Client: The target is single-stranded DNA-binding protein from Acetobacter: MPSVHVLTGHIGKNPEVHTFESGKQKASFSVAVNAGYMKDGEWQDETDWHDVVTFSPELIEKLTANPVKGRLVQVTGPLKPRKYTKQGESSPRTSWETIAFSRASVVFLGGKNTENDGGDNAG

The starting nanobody is: QVQLQESGGGLVQAGGSLRLSCAASGTIDNIFWMGWYRQAPGKEREFVAAINAIGNPFYADSVKGRFTISRDNAKNTVYLQMNSLKPEDTAVYYCAVSAGAGDSPDPRRYWGQGTQVTVSS

A model of the two together, with the target as the first chain:
């Protein structure tokens, strides 16, 4: 059973698209999730940032057809580790990414923008 | 820049009601939450209520059951319905918004100038 990670939050910046030599594409973006909470009768303001990647041509088209910075979204997909080595360091680091497999894996929610992508806003 | 315009404060007898409004305008990319804080003379500013972008409200214990927060995302406006007011509710009420502005992904907190609420015995 693969993992399922569900995020609801705002897209931070328009997606970055990378094109491989094969012509296949990858899009990357981040989602700001409001993680604020009550502690001892005081509100604690907190934001959790989550990385999202997709290799789906249909989703990349959806994400790049119009500016999406700041849009409220729900993202569904497995959470996967990715190893990398930062320039100037000898030890690998791990980042965690939510993999959005299909056009339906990112649903634009409410607000001022009209949804034409066939996303399901049950919510 | 984000500008906040508050309204609805005033003088009311204990047991009465007031409704505060706060409209956010300016260069706004996203609004993570909107809410209200208050500050009585000689006291620290304290949290009253907040409502996030999908409409979930949060309240300080001192106002639960008496105050109701709501928002209108089309107007970028938050409301605070204050019922069963007590003299202890007397304070300057500040609208607060957490929003991304310009090209920054990190939210910043913006504050209104405040509106006086006075509850007489």
């Amino acid at each position: 059973m693969p993992s399922v990670h569900v995020l609801t939050g705002h897209i931070g910046k328009n997606p970055e698209v990378h094109t491989f030599e094969s012509g296949k594409q990858k899009a990357s973006f981040s989602v700001a999730v409001n993680a604020g909470y009550m502690k001892d009768g005081e509100w604690q303001d907190e934001t959790d940032w989550h990385d999202v990647v997709t290799f789906s041509p249909e989703l990349i088209e959806k994400l790049t057809a119009n500016p999406v910075k700041g849009r409220l979204v729900q993202v569904t997909g497995p959470l996967k580790p990715r190893k990398y080595t930062k320039q100037g360091e000898s030890s690998p680091r791990t980042s965690w990414e939510t993999i959005a497999f299909s056009r339906a894996s990112v649903v634009f929610l409410g607000g001022k923008n009209t949804e034409n992508d066939g996303g399901d806003n049950a919510g | 820049q984000v500008q906040l315009q508050e309204s609805g404060g005033g003088l009311v007898q204990a047991g009465g009601s007031l409704r505060l409004s706060c409209a956010a305008s300016g260069t706004i990319d996203n609004i993570f939450w909107m809410g209200w804080y208050r500050q009585a003379p000689g006291k620290e500013r304290e949290f009253v209520a907040a409502i996030n972008a999908i409409g979930n409200p949060f309240y300080a214990d001192s106002v639960k059951g008496r105050f109701t927060i709501s928002r209108d995302n089309a107007k970028n406006t938050v409301y605070l319905q204050m019922n069963s007011l007590k003299p202890e509710d007397t304070a300057v009420y500040y609208c607060a918004v957490s929003a991304g502005a310009g090209d920054s992904p990190d939210p910043r907190r913006y504050w209104g100038q405040g509106t006086q609420v006075t509850v007489s015995s």

Consultant: All structures and outcomes here are computed, not measured.

Client: Numbering each chain sequentially, the first trial edits the binder's phenylalanine 32 to leucine, isoleucine 54 to valine and phenylalanine 58 to leucine. Is predicted binding weaker or stronger?

Consultant: Predicted weaker. Neither design has a reliable pose, so contacts cannot say why. The starting design remains the template, the best so far.

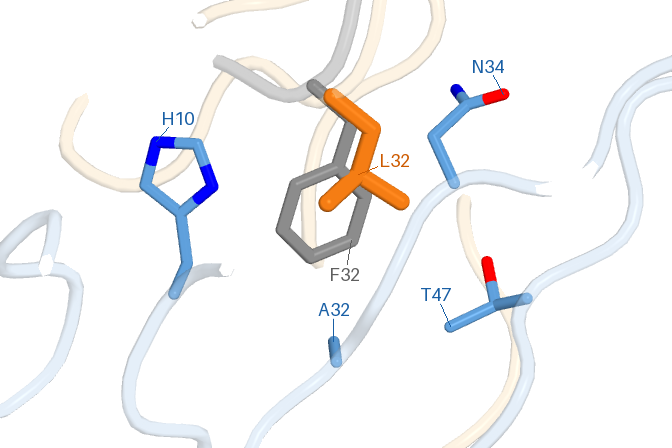
Phenylalanine 32 to leucine, with the old side chain gray, the new one orange, and target His10, Ala32, Asn34 and Thr47 blue. The close-ups each come from a single predicted structure, whose polar contacts are dashed; a bond that most other predictions lack is treated as absent in the text.

Client: What are asparagine 52 to aspartate, serine 98 to lysine and glycine 100 to phenylalanine likely to do?

Consultant: They are expected to enhance binding greatly. A defined pose appears: Asp52 in CDR2 hydrogen-bonds to target Asn34. In CDR3, Lys98 forms a salt bridge with target Asp45 and a hydrogen bond with Thr47, while Phe100 rests against target His10 and Gly70. The edits share the credit, and all enter the template.

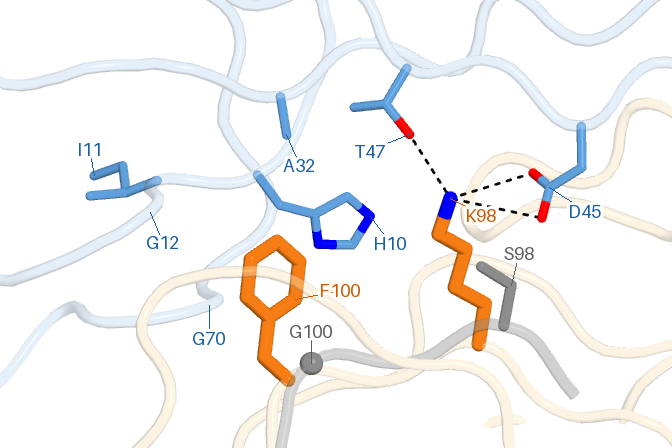
Glycine 100 to phenylalanine and serine 98 to lysine, with target His10, Asp45, Thr47 and Gly70.

Client: Say we introduce isoleucine 54 to valine, glycine 102 to tryptophan and serine 104 to glycine. Gain, loss or no real change?

Consultant: A predicted loss. Val54 still meets target Leu72, and binder positions 102 and 104 keep their backbone hydrogen bonds to target Lys69. But Asp29 in CDR1 loses its salt bridge to that lysine, which may contribute.

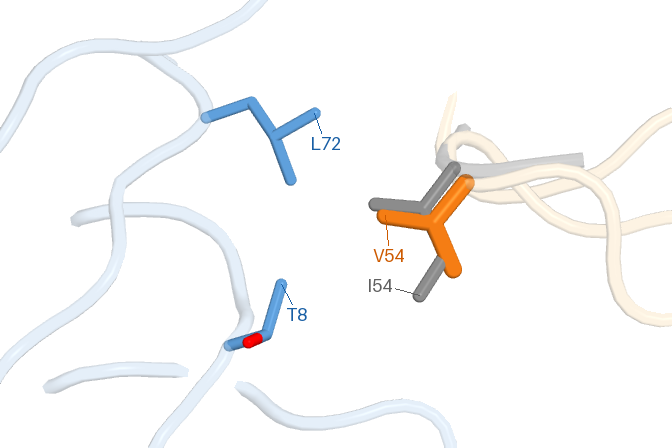
Isoleucine 54 to valine, with target Thr8 and Leu72.

Client: With serine 104 to aspartate alone, is the variant expected to bind less or more avidly?

Consultant: Less avidly, in the prediction. The backbone bond to target Lys69 persists, with no new salt bridge. The cost may lie elsewhere: binder Phe32 leaves target Thr47, and Asp52 loses its bond to target Asn34.

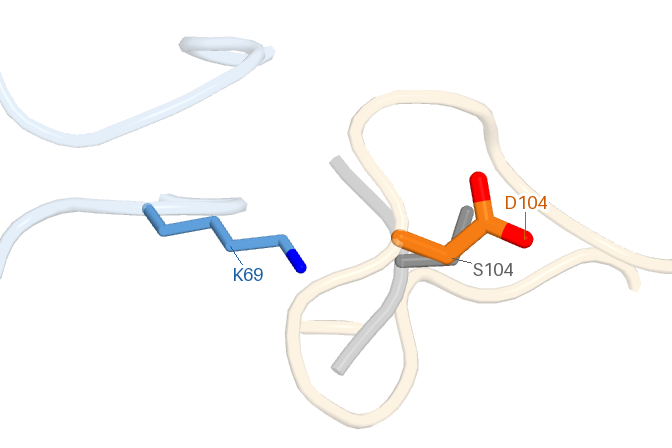
Serine 104 to aspartate, with target Lys69.

Client: What should phenylalanine 32 to methionine, alanine 101 to glycine and aspartate 103 to glycine do?

Consultant: Likely nothing much, so the template stays. Phe32 in CDR1 lies across target His10, Ala32, Val33, Asn34 and Thr47; methionine keeps only His10 and Ala32. Binder positions 101 and 103 only grazed target Lys69 to begin with. Binder Phe100 gains target Trp49, perhaps offsetting some losses.

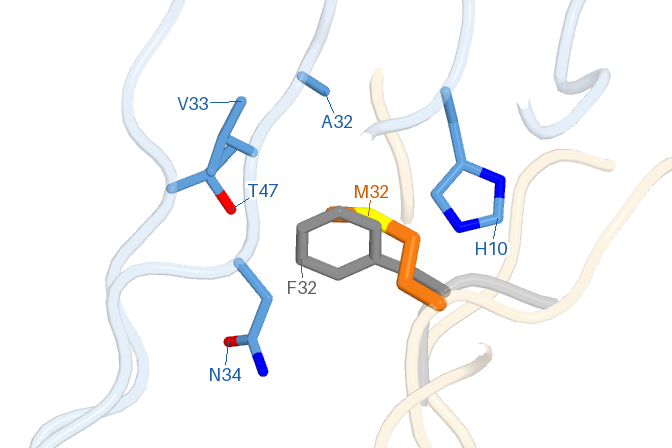
Phenylalanine 32 to methionine, with target His10, Ala32, Val33, Asn34 and Thr47.

Client: Suppose we combine isoleucine 54 to asparagine, aspartate 106 to asparagine and arginine 109 to glycine. Gain or loss?

Consultant: A large predicted loss, with no dependable pose left. Ile54 offered a hydrophobic surface to target Leu72, and Arg109 paired with target Asp45. Losing either could matter, whereas Asp106 only brushed target Trp49.

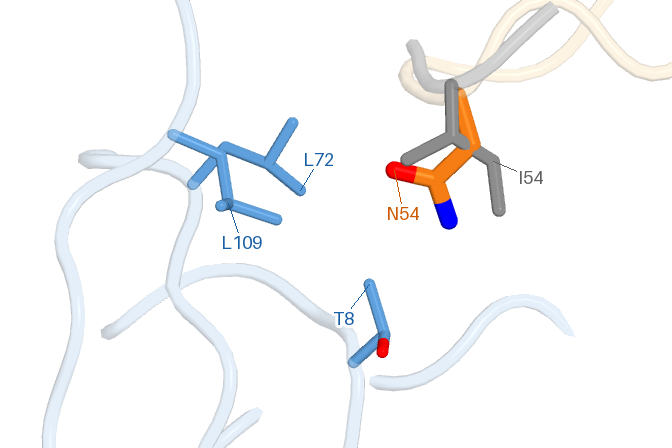
Isoleucine 54 to asparagine, overlaid on the template's pose, with target Thr8, Leu72 and Leu109.

Client: Is predicted binding weaker or stronger with aspartate 52 to asparagine, lysine 98 to serine and alanine 101 to glutamate?

Consultant: Far weaker, as modelled. The pose becomes uncertain although binder Phe100 remains. The former links to target Asn34, Asp45 and Thr47 may be important, but the new glutamate could also be responsible.

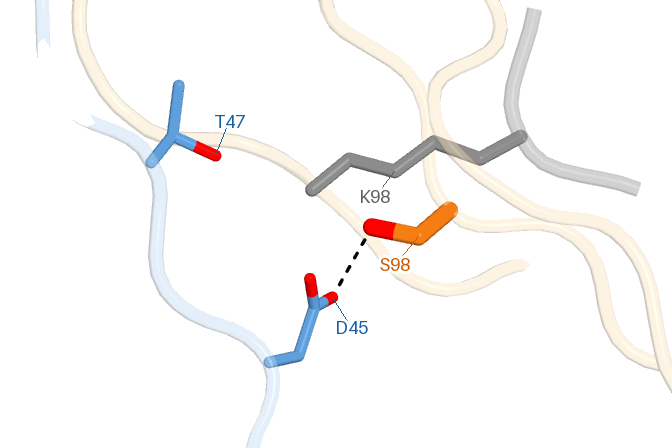
Lysine 98 to serine, with target Asp45 and Thr47.

Client: What is aspartate 106 to glycine likely to do?

Consultant: Likely nothing. Either residue just skims target Trp49, suggesting this side chain contributes little. The template keeps aspartate.

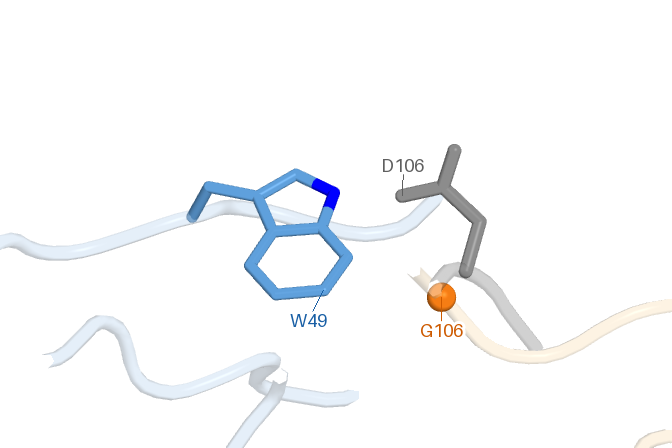
Aspartate 106 to glycine, with target Trp49.

Client: Say we engineer in proline 57 to threonine. Gain, loss or no real change?

Consultant: A predicted gain, and Thr57 joins the template. Neither residue makes lasting contact with the target, so contacts don't explain it. Replacing the rigid proline may let CDR2 settle more favorably.

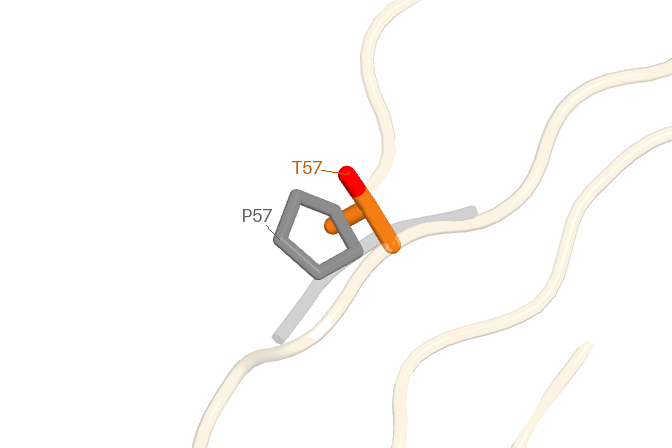
Proline 57 to threonine, with no target residue near enough to draw.

Client: Do aspartate 29 to glutamate, phenylalanine 32 to asparagine and proline 105 to leucine make modelled binding less or more avid?

Consultant: Much less avid, by prediction. Glu29 keeps the charge but loses the salt bridge to target Lys69. Asn32 retains only target His10 from the ring's broad footprint, while Leu105 meets target Lys13 as proline did. The CDR1 edits look the likelier causes.

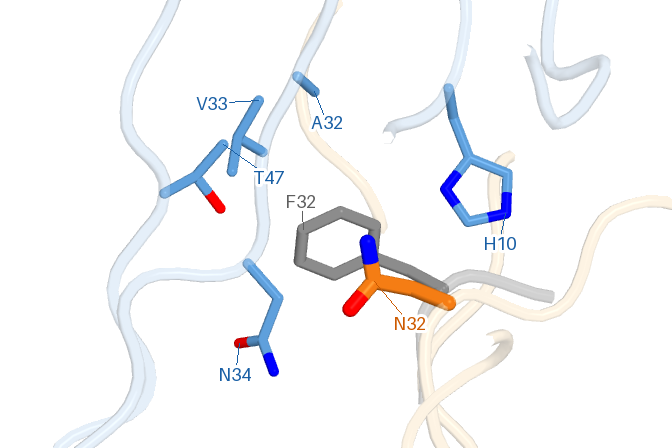
Phenylalanine 32 to asparagine, with target His10, Ala32, Val33, Asn34 and Thr47.

Client: What is the likely effect of phenylalanine 32 to arginine alone?

Consultant: Binding is predicted to be much weaker. Arginine hydrogen-bonds to target His10, Asn34 and Thr47 but gives up the ring's packing on Ala32 and Val33. Binder Ile54 also leaves target Leu72. Polar bonds apparently cannot replace nonpolar cover on these strands.

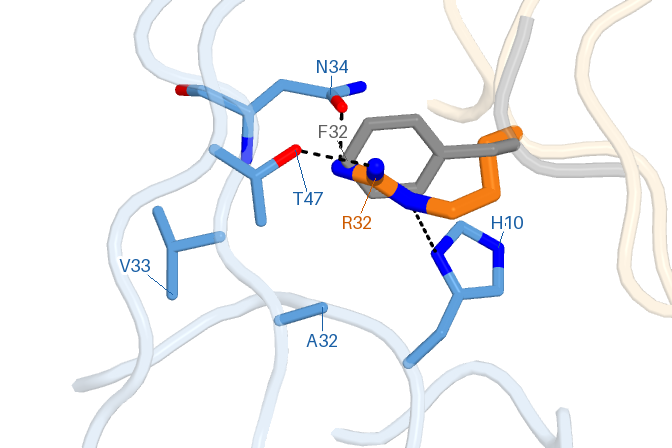
Phenylalanine 32 to arginine, with target His10, Ala32, Val33, Asn34 and Thr47.

Client: Say we make phenylalanine 100 to tyrosine. Gain or loss?

Consultant: A large predicted loss. The ring trades target His10 for Gly12 and Lys69 while keeping Gly70, and binder Asp29 loses its salt bridge to Lys69. The added hydroxyl may not fit where phenylalanine sits, displacing the ring.

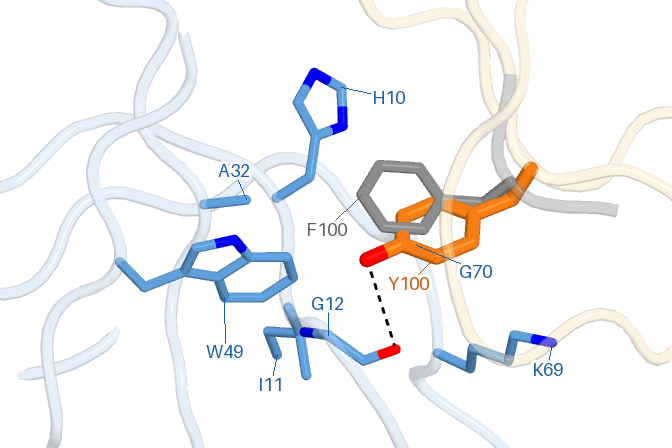
Phenylalanine 100 to tyrosine, with target His10, Gly12, Lys69 and Gly70.

Client: Is the tyrosine 59 to tryptophan variant expected to bind less or more avidly?

Consultant: About equally, in the model. Both rings have only glancing contact with target Met38, so extra bulk seems to add nothing. Tyrosine stays.

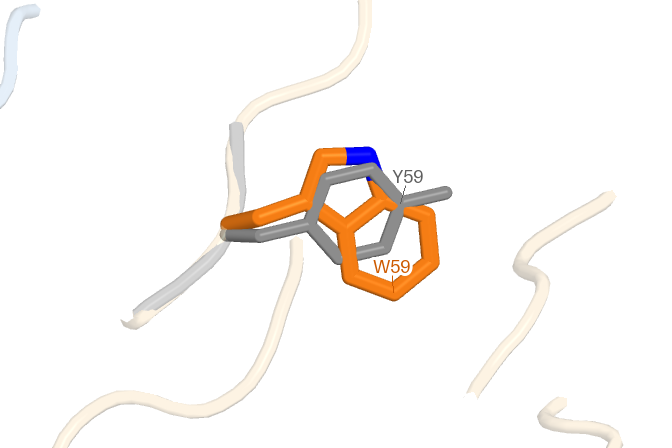
Tyrosine 59 to tryptophan, with no target residue near enough to draw.

Client: What are phenylalanine 32 to tryptophan, phenylalanine 58 to tryptophan and phenylalanine 100 to leucine likely to do?

Consultant: They are expected to diminish binding. Trp58 extends beyond target Trp43 to Asn34, Met38 and Gly36, whose backbone it hydrogen-bonds. However, Trp32 exchanges target Val33, Asn34 and Thr47 for Trp49, and Leu100 abandons target His10 and Gly70 for Lys69. Those shifts may outweigh the new contacts.

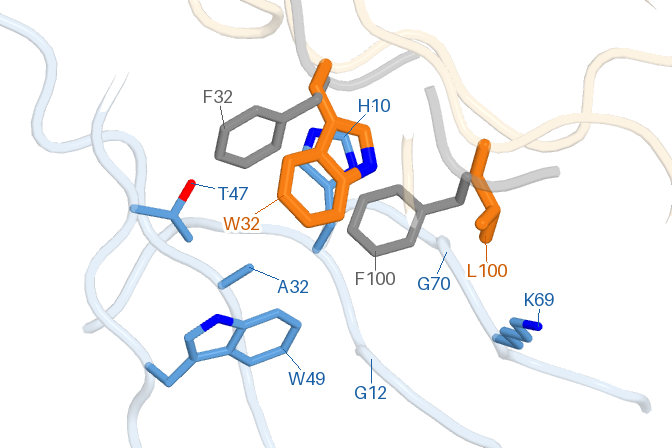
Phenylalanine 32 to tryptophan and phenylalanine 100 to leucine, with target His10, Ala32, Trp49, Lys69 and Gly70.

Client: Suppose we try phenylalanine 32 to aspartate. Gain, loss or no real change?

Consultant: A large predicted loss. Aspartate reaches only target His10 and Asn34, and binder Asp52 and Ile54 lose their partners. As with arginine, a charge seems poorly suited to replacing this ring.

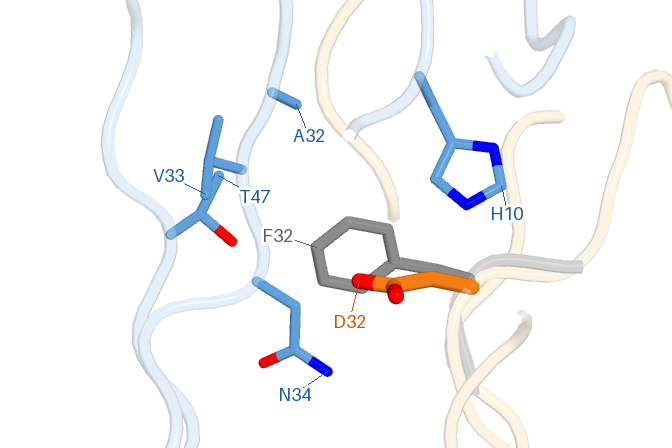
Phenylalanine 32 to aspartate, with target His10, Ala32, Val33, Asn34 and Thr47.

Client: Is computed binding weaker or stronger with asparagine 30 to glycine?

Consultant: Predicted stronger, so the template takes Gly30. Asparagine hydrogen-bonded to the backbone of target Gly70, which glycine scarcely reaches. Binder Phe100 gains target Ala32, though Ile54 and Lys98 lose target Thr8 and Thr47 respectively. A roomier, more flexible CDR1 may help the ring settle.

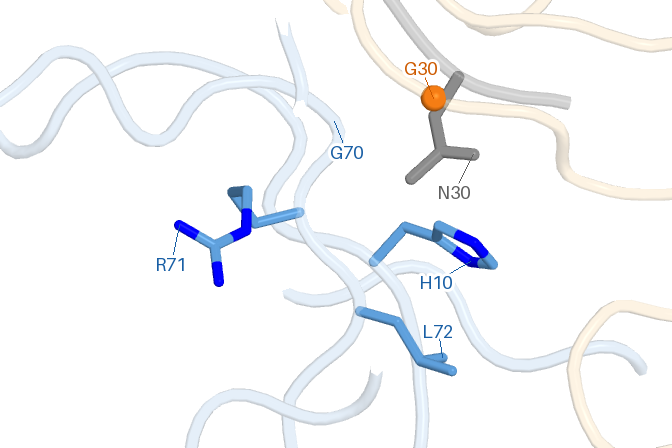
Asparagine 30 to glycine, with target His10, Gly70, Arg71 and Leu72.

Client: What is serine 104 to glutamate likely to do?

Consultant: Likely nothing, so serine stays. The bond to target Lys69 comes from the backbone and survives. Charge alone therefore seems not to explain aspartate's earlier setback.

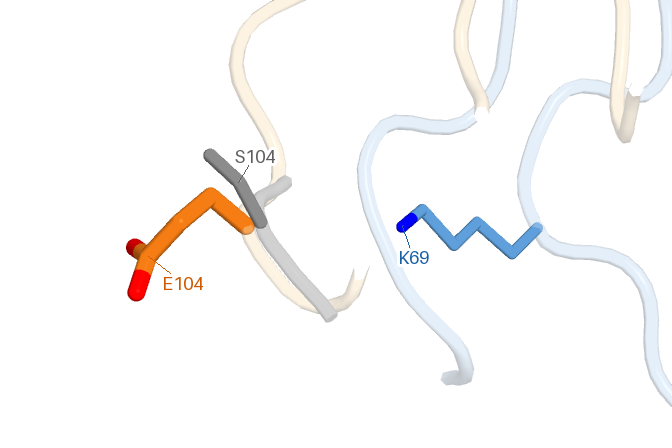
Serine 104 to glutamate, with target Lys69.

Client: Say we combine glycine 102 to isoleucine, serine 104 to threonine and aspartate 106 to glutamate. Gain or loss?

Consultant: No real predicted change. The backbone bonds to target Lys69 hold, and Glu106 still only brushes target Trp49. Binder Asp29 loses its salt bridge without evident cost. The template stands.

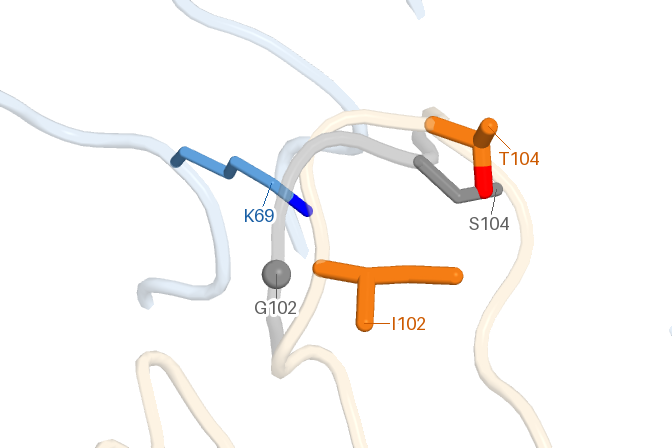
Serine 104 to threonine and glycine 102 to isoleucine, with target Lys69.

Client: Which design is best overall?

Consultant: The one carrying Gly30, Asp52, Thr57, Lys98 and Phe100, predicted to bind far better than the start, with a well-defined interface: QVQLQESGGGLVQAGGSLRLSCAASGTIDGIFWMGWYRQAPGKEREFVAAIDAIGNTFYADSVKGRFTISRDNAKNTVYLQMNSLKPEDTAVYYCAVKAFAGDSPDPRRYWGQGTQVTVSS

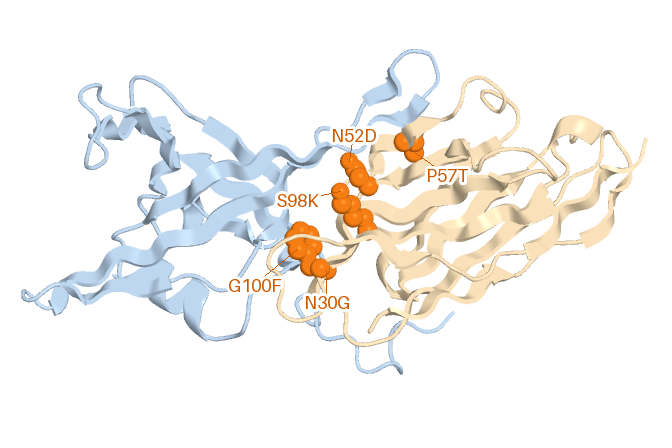
The final complex, target pale blue and binder pale orange, with side chains that differ from the start as orange spheres.

Client: What does this target want from a binder?

Consultant: The predictions favor phenylalanines at binder positions 32 and 100, covering the strand surface around target His10 and Ala32. Nonpolar Ile54 meets target Leu72, while Trp33, Phe47 and Phe58 gather around target Trp43. Positive Lys98 and Arg109 pair with target Asp45, Asp52 hydrogen-bonds to target Asn34, and Asp29 pairs with target Lys69, though several of these were edited only in groups. Glycine is favored at binder position 30 and threonine at 57.

Binder positions 102 and 104 hold target Lys69 through their backbones and accept some substitutions, as do the peripheral 59 and 106. The predictions argue against charge at 32, tyrosine at 100, aspartate at 104, and trading nonpolar packing for extra hydrogen bonds.